The target was a bacterial NADAR domain-containing protein.

Target sequence: MIFDGREYPTAEHAYQAGKARKEEVREWILSAPSPSLVAMAAHGLYTWDINPDWSKTKFDRMRNVLLAKFTQHEDLKALLLSTGSARLVEAGRTDNLVNRTWGEVNGKGMNMLGVLLMEVREQIRKIATSEAKEVGKKPKQASRARSRDSELVAA

Starting minibinder sequence: MVTVTQKKKNPNVFVFVFTDDDTGEELGFLQARRKDDGTYDARAVLPDGGRAEFVEVTFDPDTNTYRFSFLYYPADDPDNPKTLEADYTVQ

Co-folded model of the target and the binder:
């Protein structure tokens, strides 16, 4: 996927790239070949390698990464829109701070991944409506995009 | 199990992925980068919070194969390090 002028293997890579303070550290965590491994590397960063405002900016970054992911991949966009107005929940098995922040454990937690997905779903729907008005009902050529993102593991 | 790849955009960089033989679960990874003086820097994330040290690399010109050797210090048993080895054959 493309995000902020750079290509990333997955959305998790794009998200975690914002955590690293120095380019050397960023390149190291981005060398992870999978979403789970990039998250693991990012969780292991020393405090001085983490952007000092990360706790304040990480949710906005995740929102923007998700928006890019779901606008760039038509199959994922269609899947997200197909959920209608349903409440989306990230269910975690292990009761820890990460899972309570990004999801729910036994019905408890902030569910921030679900919240951001629902916001992105509405934003995409709004964009699609605006584009239909601007084009005057011309049929658009459907483009097919295939993406093999695993489940996101946010930190 | 350890699998190794050479980074396409930087041939001095090798990435080693550790997986559970029974489940296929990705447990951690190590990056080794060859410096200009021929020595290697290494950095790792490991499943138990343990650490790895780069021990050596050897190259067999007959097979075009690098052999990388690391010591793994488990977080719950750091006094009993284990040797990890991985081979990479240059095409």
């Amino acid at each position: 996927m493309i995000f902020d002028g750079r290509e990333y293997p997955t959305a998790e890579h794009a998200y975690q790239a914002g955590k690293a303070r120095k380019e050397e550290v960023r390149e190291w965590i981005l060398s992870a070949p999978s979403p789970s491994l990039v998250a693991m590397a990012a969780h292991g960063l020393y405090t001085w390698d983490i952007n000092p405002d990360w706790s304040k900016t990480k949710f906005d970054r995740m929102r923007n990464v998700l928006l890019a992911k779901f606008t760039q991949h038509e199959d994922l966009k269609a899947l997200l829109l197909s959920t209608g107005s349903a409440r989306l929940v990230e269910a975690g098995r292990t009761d820890n701070l990460v899972n309570r922040t990004w999801g729910e454990v036994n019905g408890k937690g902030m569910n921030m991944l679900g919240v951001l997905l629902m916001e992105v779903r509405e934003q995409i729907r709004k964009i699609a409506t605006s584009e239909a008005k601007e084009v005057g009902k011309k049929p658009k050529q459907a483009s097919r995009a295939r993406s093999r993102d695993s489940e996101l593991v946010a930190a | 199990m350890v699998t190794v790849t050479q980074k396409k955009k930087n041939p001095n960089v090798f990435v080693f992925v550790f997986t559970d033989d029974d489940t296929g679960e990705e447990l951690g990874f190590l990056q080794a980068r060859r410096k200009d003086d021929g020595t290697y820097d290494a950095r790792a994330v490991l499943p138990d919070g343990g650490r790895a040290e780069f021990v050596e690399v050897t190259f067999d010109p007959d097979t075009n194969t690098y052999r990388f050797s690391f010591l793994y210090y488990p977080a719950d048993d750091p006094d009993n390090p284990k040797t990890l080895e991985a081979d990479y054959t240059v095409q």

All structures and binding outcomes described here were computed, and none was measured.

The first variant changed the binder's glutamate 26 to glycine, in a loop. The starting design, which served as the current lead, had no reliable placement on the target, so Glu26 had no assignable contacts. Relative to that lead, the swap made the predicted interaction weaker. The variant could not be placed reliably either. Glycine removes a carboxylate and loosens the backbone, and either change might have mattered.

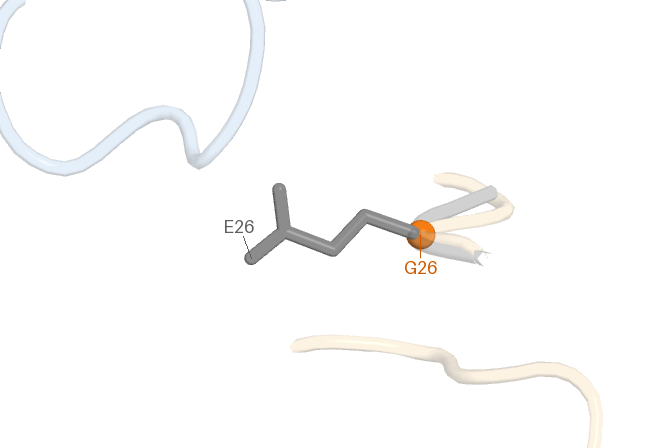
Glutamate 26 (gray) to glycine (orange), with the old binder laid onto the new pose and no target residue (blue in these close-ups) near enough to draw. Here and below, any dashes link polar atoms that lie close in one sampled model; the text counts only contacts that most of the models share.

The next variant changed phenylalanine 29 to asparagine in the binder's third strand, where Phe29 had no defined partners. Applied to the current lead, the swap disfavored binding in the model. No dependable pose emerged to explain this, though trading a large aromatic ring for a small polar amide may have removed useful nonpolar surface.

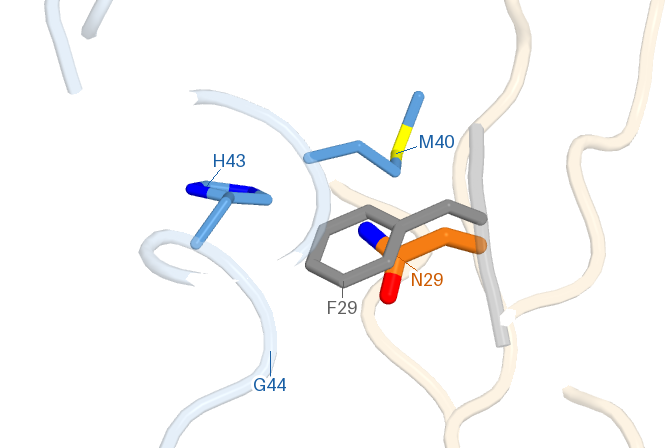
Phenylalanine 29 to asparagine, with the old binder overlaid on the new pose and target Met40, His43 and Gly44 drawn.

In the binder's fourth strand, arginine 43 to glutamate reversed the charge of a residue whose contacts were likewise unknown. This swap, compared with the current lead, was predicted to reduce affinity. The pose stayed uncertain, so a preference for positive charge here was only a tentative inference.

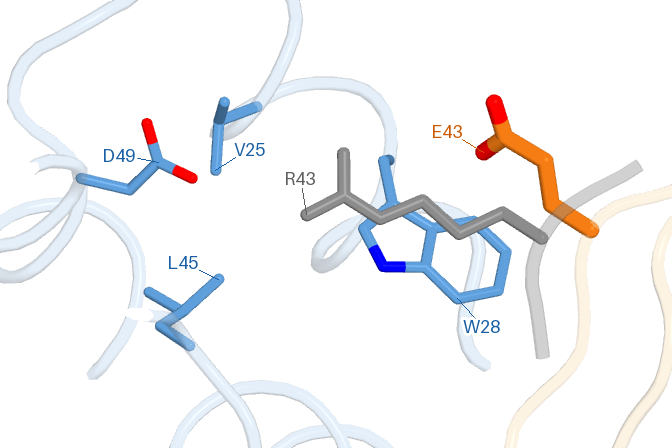
Arginine 43 to glutamate, shown with target Val25, Trp28, Leu45 and Asp49.

Three swaps then came together: lysine 7 to aspartate in the binder's first strand, glycine 28 to phenylalanine in the third, and arginine 43 to glutamate again. None of the old residues had established contacts. Introducing the set lowered predicted binding, and the binder still found no settled position. Glu43 had been unfavorable alone, but the effects of the other two swaps could not be separated from it.

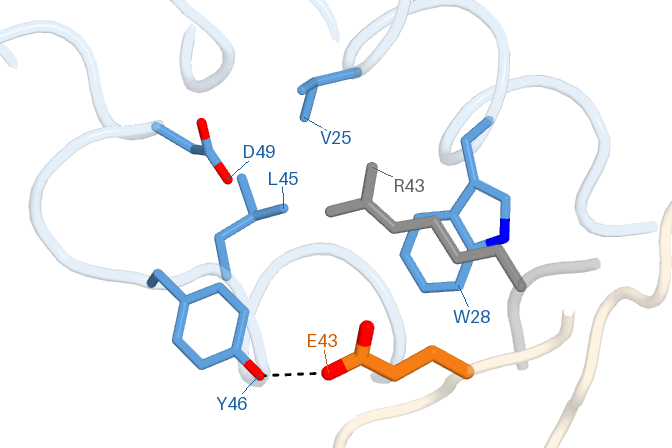
Arginine 43 to glutamate within the triple swap, with target Val25, Trp28, Leu45, Tyr46 and Asp49.

Another combination changed valine 15 to leucine in the binder's second strand, phenylalanine 29 to tyrosine, and arginine 43 to alanine, all at positions without known partners. Relative to the current lead, these swaps made the modelled interaction weaker. There was no trustworthy pose to interpret. Losing arginine's length and charge was the most drastic chemical change, but the larger leucine or tyrosine's hydroxyl could also have contributed.

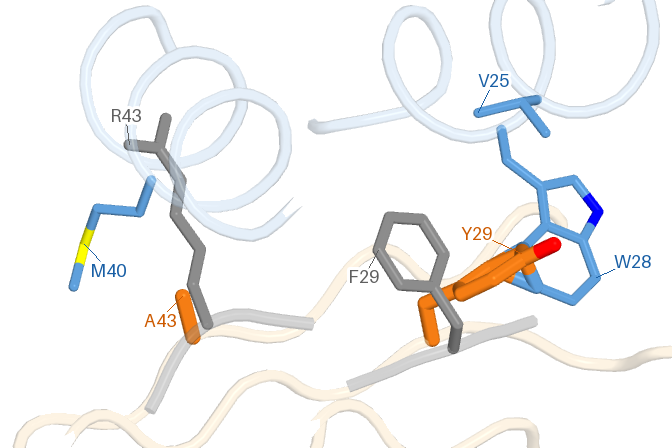
Phenylalanine 29 to tyrosine and arginine 43 to alanine, with the old binder overlaid on the new pose and target Val25, Trp28 and Met40 drawn.

Glycine 28 to arginine put a long, charged side chain at a third-strand binder position with no assigned contacts. Applied to the current lead, it was computed to disfavor binding. The placement remained unresolved, and contacts offered no explanation.

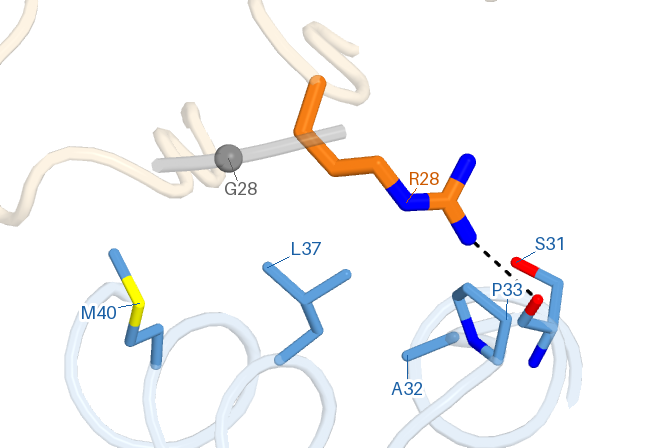
Glycine 28 to arginine, shown with target Ser31, Ala32, Pro33, Leu37 and Met40.

Phenylalanine 29 to leucine replaced the binder's ring, still without defined partners, with a branched aliphatic group. Compared with the current lead, this swap was predicted to roughly preserve affinity, and it was not carried forward. The variant did have an interpretable pose, in which Leu29 rested against the target's Trp28 and Ala32. Those nonpolar partners suggested why leucine could stand in for phenylalanine when asparagine could not.

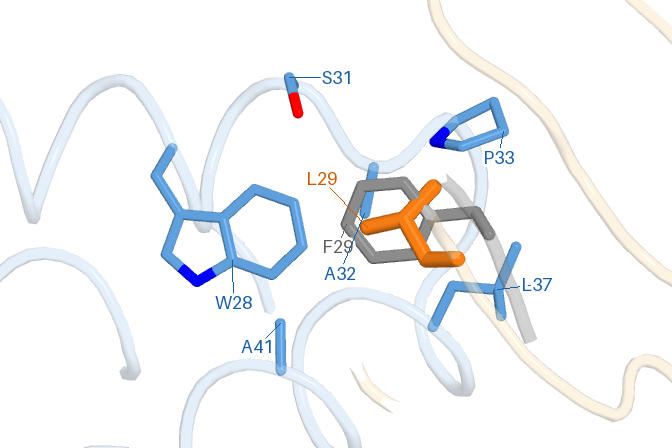
Phenylalanine 29 to leucine, shown with target Trp28, Ser31, Ala32, Pro33, Leu37 and Ala41.

The following variant changed phenylalanine 29 to serine, again in the unplaced starting binder. Introducing this swap lowered computed binding. Ser29 could not be assigned any contacts, but a short hydroxyl-bearing side chain would probably cover little of the nonpolar patch that leucine had reached.

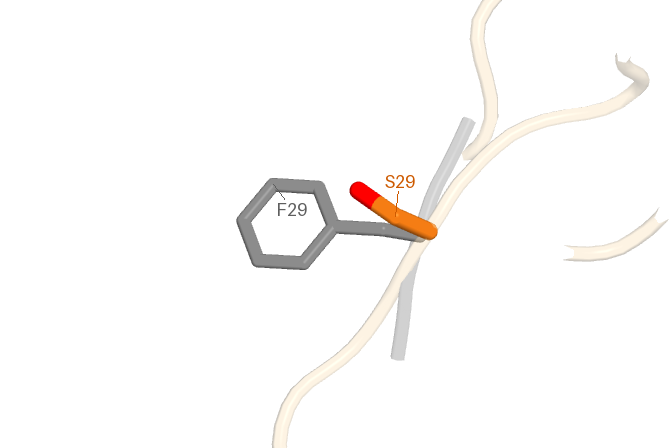
Phenylalanine 29 to serine, with the old binder overlaid on the new pose and no target residue near enough to draw.

Phenylalanine 29 to aspartate put a negative charge at the same strand position, whose partners in the lead remained undefined. Relative to the current lead, the swap made the predicted interaction weaker, and the pose was again unreliable. Burying a carboxylate is costly because it must shed water. Together with the asparagine and serine variants, this suggested that binder position 29 needed a hydrophobic side chain.

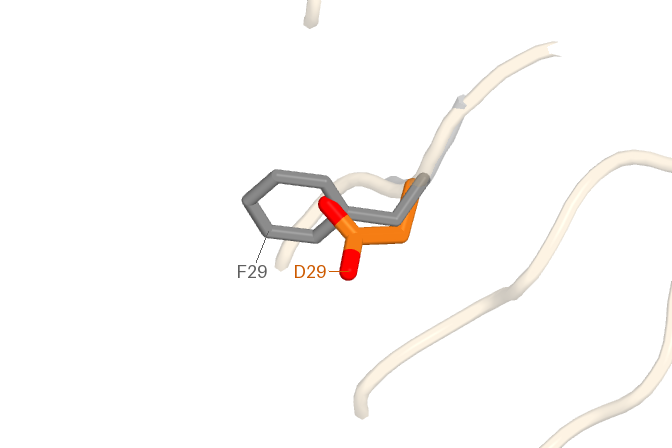
Phenylalanine 29 to aspartate, with the old binder overlaid on the new pose and no target residue within drawing range.

The next variant combined valine 45 to alanine in the binder's fourth strand, proline 47 to glycine in the following loop, and arginine 67 to histidine in the seventh strand. None of the old residues had known contacts. Applied to the current lead, the set strongly favored predicted binding, and this variant became the lead.

Ala45 nestled against the target's Trp28 and Ala41, Gly47 grazed its Met40, and His67 made no lasting contact with it. The smaller alanine may have let the strand approach the target's helices, while glycine may have freed a loop that proline had constrained. No swap was tested alone, so the credit belonged to the set.

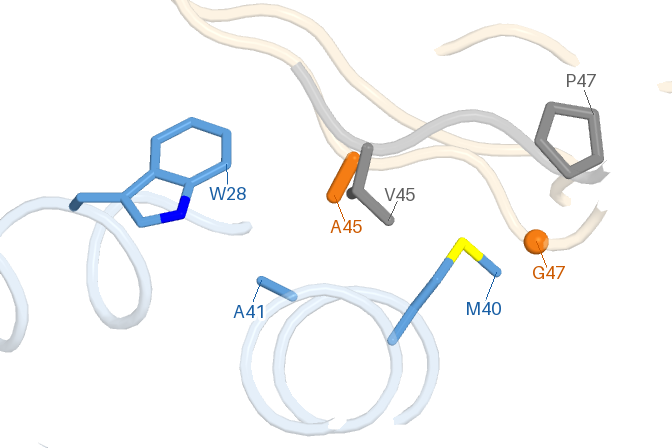
Valine 45 to alanine and proline 47 to glycine, shown with target Trp28, Met40 and Ala41.

Glutamate 26 to isoleucine, leucine 27 to methionine and alanine 44 to valine were then made together. In the lead, the binder's loop residue Glu26 hydrogen-bonded to the target's Ser34 and Ser36 and lay against its Leu37. From the third and fourth strands, Leu27 and Ala44 only brushed the target's Met40 and Trp28, respectively. These swaps, compared with the current lead, were predicted to reduce affinity.

Ile26 contacted the target's Pro33 and Leu37, while Met27 and Val44 made glancing contact with its Leu37 and Trp28. Elsewhere, binder Gln31 gained contact with target Trp28, and binder Val15 lost contact with target Pro33. Isoleucine's side chain cannot hydrogen-bond, so losing the serine bonds was a plausible cause, though not an isolated one.

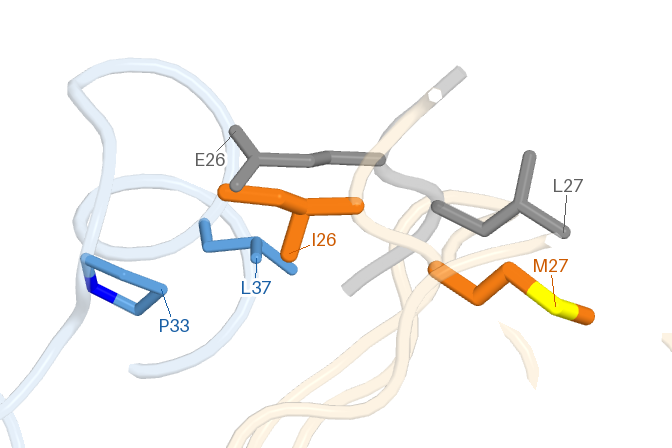
Glutamate 26 to isoleucine and leucine 27 to methionine, with the old binder overlaid on the new pose and target Pro33 and Leu37 drawn.

Arginine 43 to phenylalanine altered a fourth-strand binder residue that now lay against the target's Trp28. Introducing the swap lowered modelled binding. Phe43 still met Trp28, so the contacts did not explain the decline. The target's Asp49 was nearby, and arginine's charge may have suited those surroundings even without a steady salt bridge.

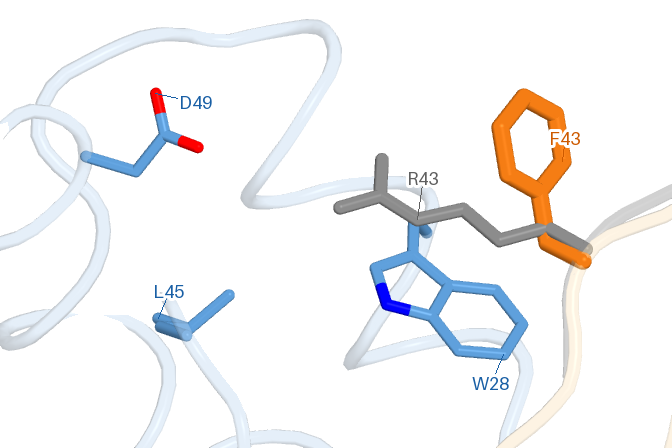
Arginine 43 to phenylalanine, shown with target Trp28, Leu45 and Asp49.

Arginine 43 to threonine replaced the same partner of the target's Trp28 with a short, neutral residue. Relative to the current lead, it made the computed interaction weaker. Thr43 also kept the tryptophan contact. Threonine generally suits strands, so lost charge or reach seemed a likelier cause than a disturbed backbone.

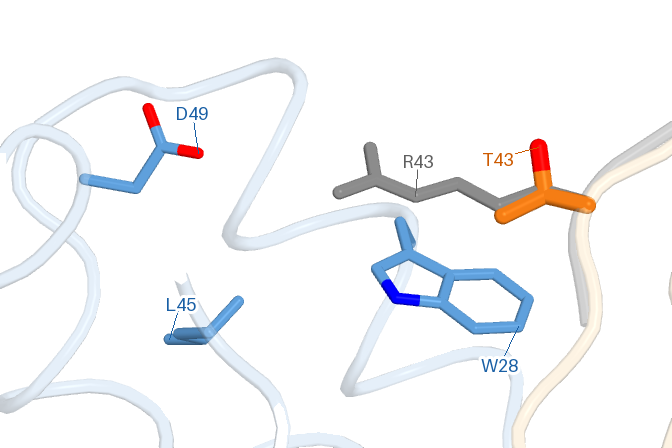
Arginine 43 to threonine, shown with target Trp28, Leu45 and Asp49.

In the binder's first strand, lysine 7 to isoleucine changed a residue that only skimmed the target's Ser31. Applied to the current lead, the swap favored predicted binding and was carried forward.

Ile7 sat against the target's Pro33. Farther away, binder Gln31 gained contact with target Trp28, binder Asp48 hydrogen-bonded to target His43, and binder Arg51 bonded to the backbone of target Gly44. Isoleucine suits proline's nonpolar ring, but the benefit might also have come from removing lysine or from a small resettling of the whole binder.

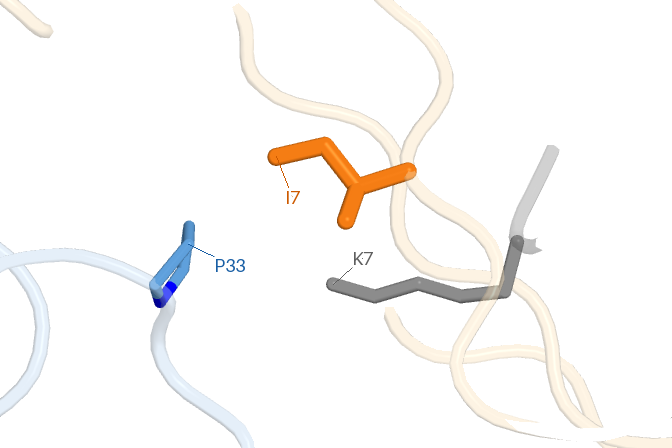
Lysine 7 to isoleucine, with the old binder overlaid on the new pose and target Pro33 drawn.

Glutamine 31 to leucine changed a third-strand binder residue that rested on the target's Trp28 and Ser31. This swap, compared with the current lead, was predicted to enhance affinity, and the variant became the lead. Leu31 touched the same two residues, so the gain probably lay in the character of the contact. Leucine can cover a tryptophan ring without the cost of drawing a polar amide out of water.

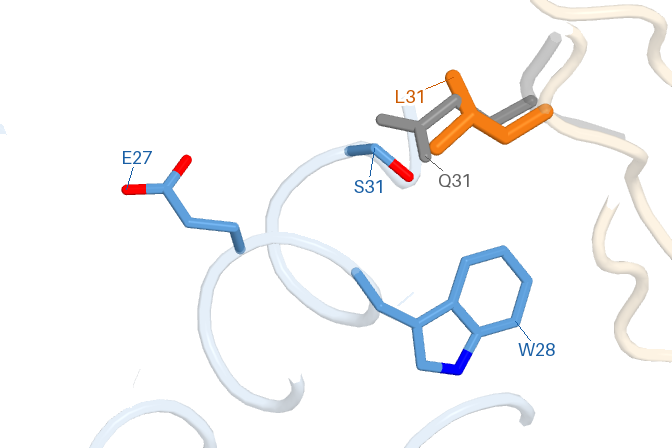
Glutamine 31 to leucine, shown with target Glu27, Trp28 and Ser31.

Arginine 43 to lysine revisited the binder side chain lying against the target's Trp28. Introducing it left predicted binding essentially intact, and the lead kept arginine. Lys43 maintained the contact. Since glutamate, phenylalanine and threonine had each fared worse, the simplest inference was that this position preferred a long, positively charged side chain, which can complement both an aromatic face and a nearby carboxylate.

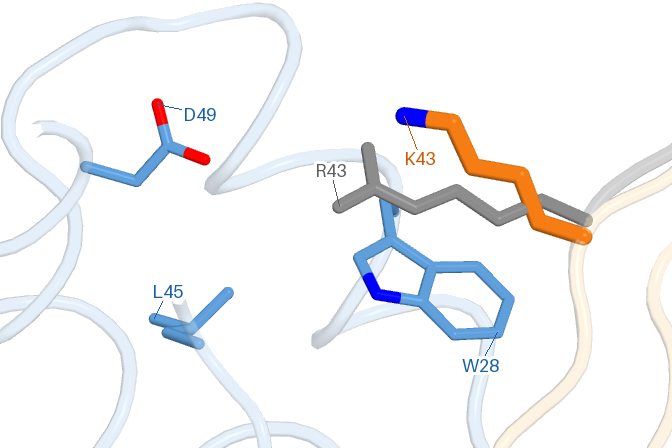
Arginine 43 to lysine, shown with target Trp28, Leu45 and Asp49.

Another variant joined isoleucine 7 to glutamate and lysine 8 to arginine, both in the binder's first strand, with leucine 46 to valine in the fourth. Ile7 had rested on the target's Pro33, Lys8 had no persistent target contact, and Leu46 just reached the target's Met40. Relative to the current lead, the swaps made the modelled interaction neither clearly stronger nor weaker, and they were not kept.

Neither Glu7 nor Arg8 held a target contact, and Val46 still grazed Met40. Binder Leu31 lost contact with target Ser31, and the hydrogen bonds from binder Asp48 and Arg51 to target His43 and Gly44 disappeared. These losses did not explain the level outcome. They suggested that the contacts gained with Ile7 were dispensable, or that the accompanying swaps compensated.

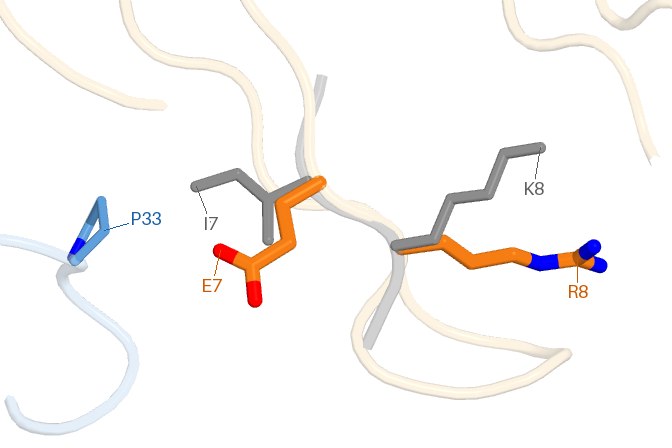
Isoleucine 7 to glutamate and lysine 8 to arginine, shown with target Pro33.

Phenylalanine 29 to tryptophan was combined with glycine 50 to glutamate in a binder loop and arginine 51 to lysine in the fifth strand. Phe29 had fitted among the target's Trp28, Ala32, Pro33, Leu37 and Ala41. Gly50 brushed the target's Gly44, while Arg51 bonded to that glycine's backbone and leaned on target Tyr46. Applied to the current lead, the set disfavored predicted binding.

Trp29 traded the target's Pro33 for its Ser31 and hydrogen-bonded to the backbone of its Leu37. Glu50 made no steady contact, while Lys51 kept arginine's interactions and also pressed against Gly44. Binder Lys9 gained a bond to the backbone of target Ser31, but binder Glu26 and Asp48 lost their bonds to target Ser34 and His43. The larger ring may have nudged the binder out of register, although losing the loop glycine or the arginine could also have been responsible.

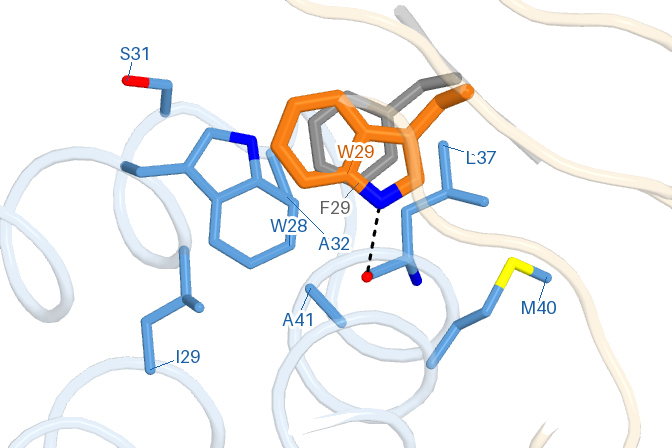
Phenylalanine 29 to tryptophan, shown with target Trp28, Ile29, Ser31, Ala32, Leu37, Met40 and Ala41.

The best design overall carried valine 45 to alanine, proline 47 to glycine, arginine 67 to histidine, lysine 7 to isoleucine and glutamine 31 to leucine. It was predicted to bind far better than the start, with a confidently modelled interface.

Final sequence: MVTVTQIKKNPNVFVFVFTDDDTGEELGFLLARRKDDGTYDARAALGDGGRAEFVEVTFDPDTNTYHFSFLYYPADDPDNPKTLEADYTVQ

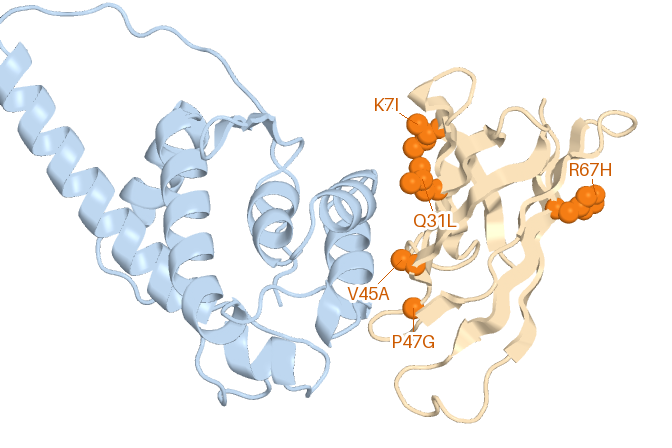
The whole final complex, with the target pale blue, the binder pale orange and the side chains that differ from the start as orange spheres.

The predictions favored a binder whose strands laid nonpolar side chains over the target's Trp28, Ala32, Pro33, Leu37, Met40 and Ala41. At the center were binder Phe29, for which leucine had substituted in the starting design, and Leu31, which outperformed glutamine. A small Ala45 completed this patch, although its benefit was seen only together with Gly47 and His67. Binder Val15 and Ile7 covered target Pro33, with the Ile7 contact apparently optional, and binder Val17 met target Leu37.

Around that center, the predictions favored arginine or lysine at binder position 43, beside target Trp28. The best design also had a polar rim, with binder Glu26 bonded to target Ser34 and Ser36, Asp48 to target His43, Arg51 to the backbone of target Gly44, and Glu53 to target Tyr46, though the individual worth of these bonds was not established. The changes to avoid, by these predictions, were small polar or acidic residues at binder position 29, loss of the positive charge at 43, arginine at 28 and removal of Glu26. Larger rings at 29 also warranted caution, but they had been tried only alongside other swaps.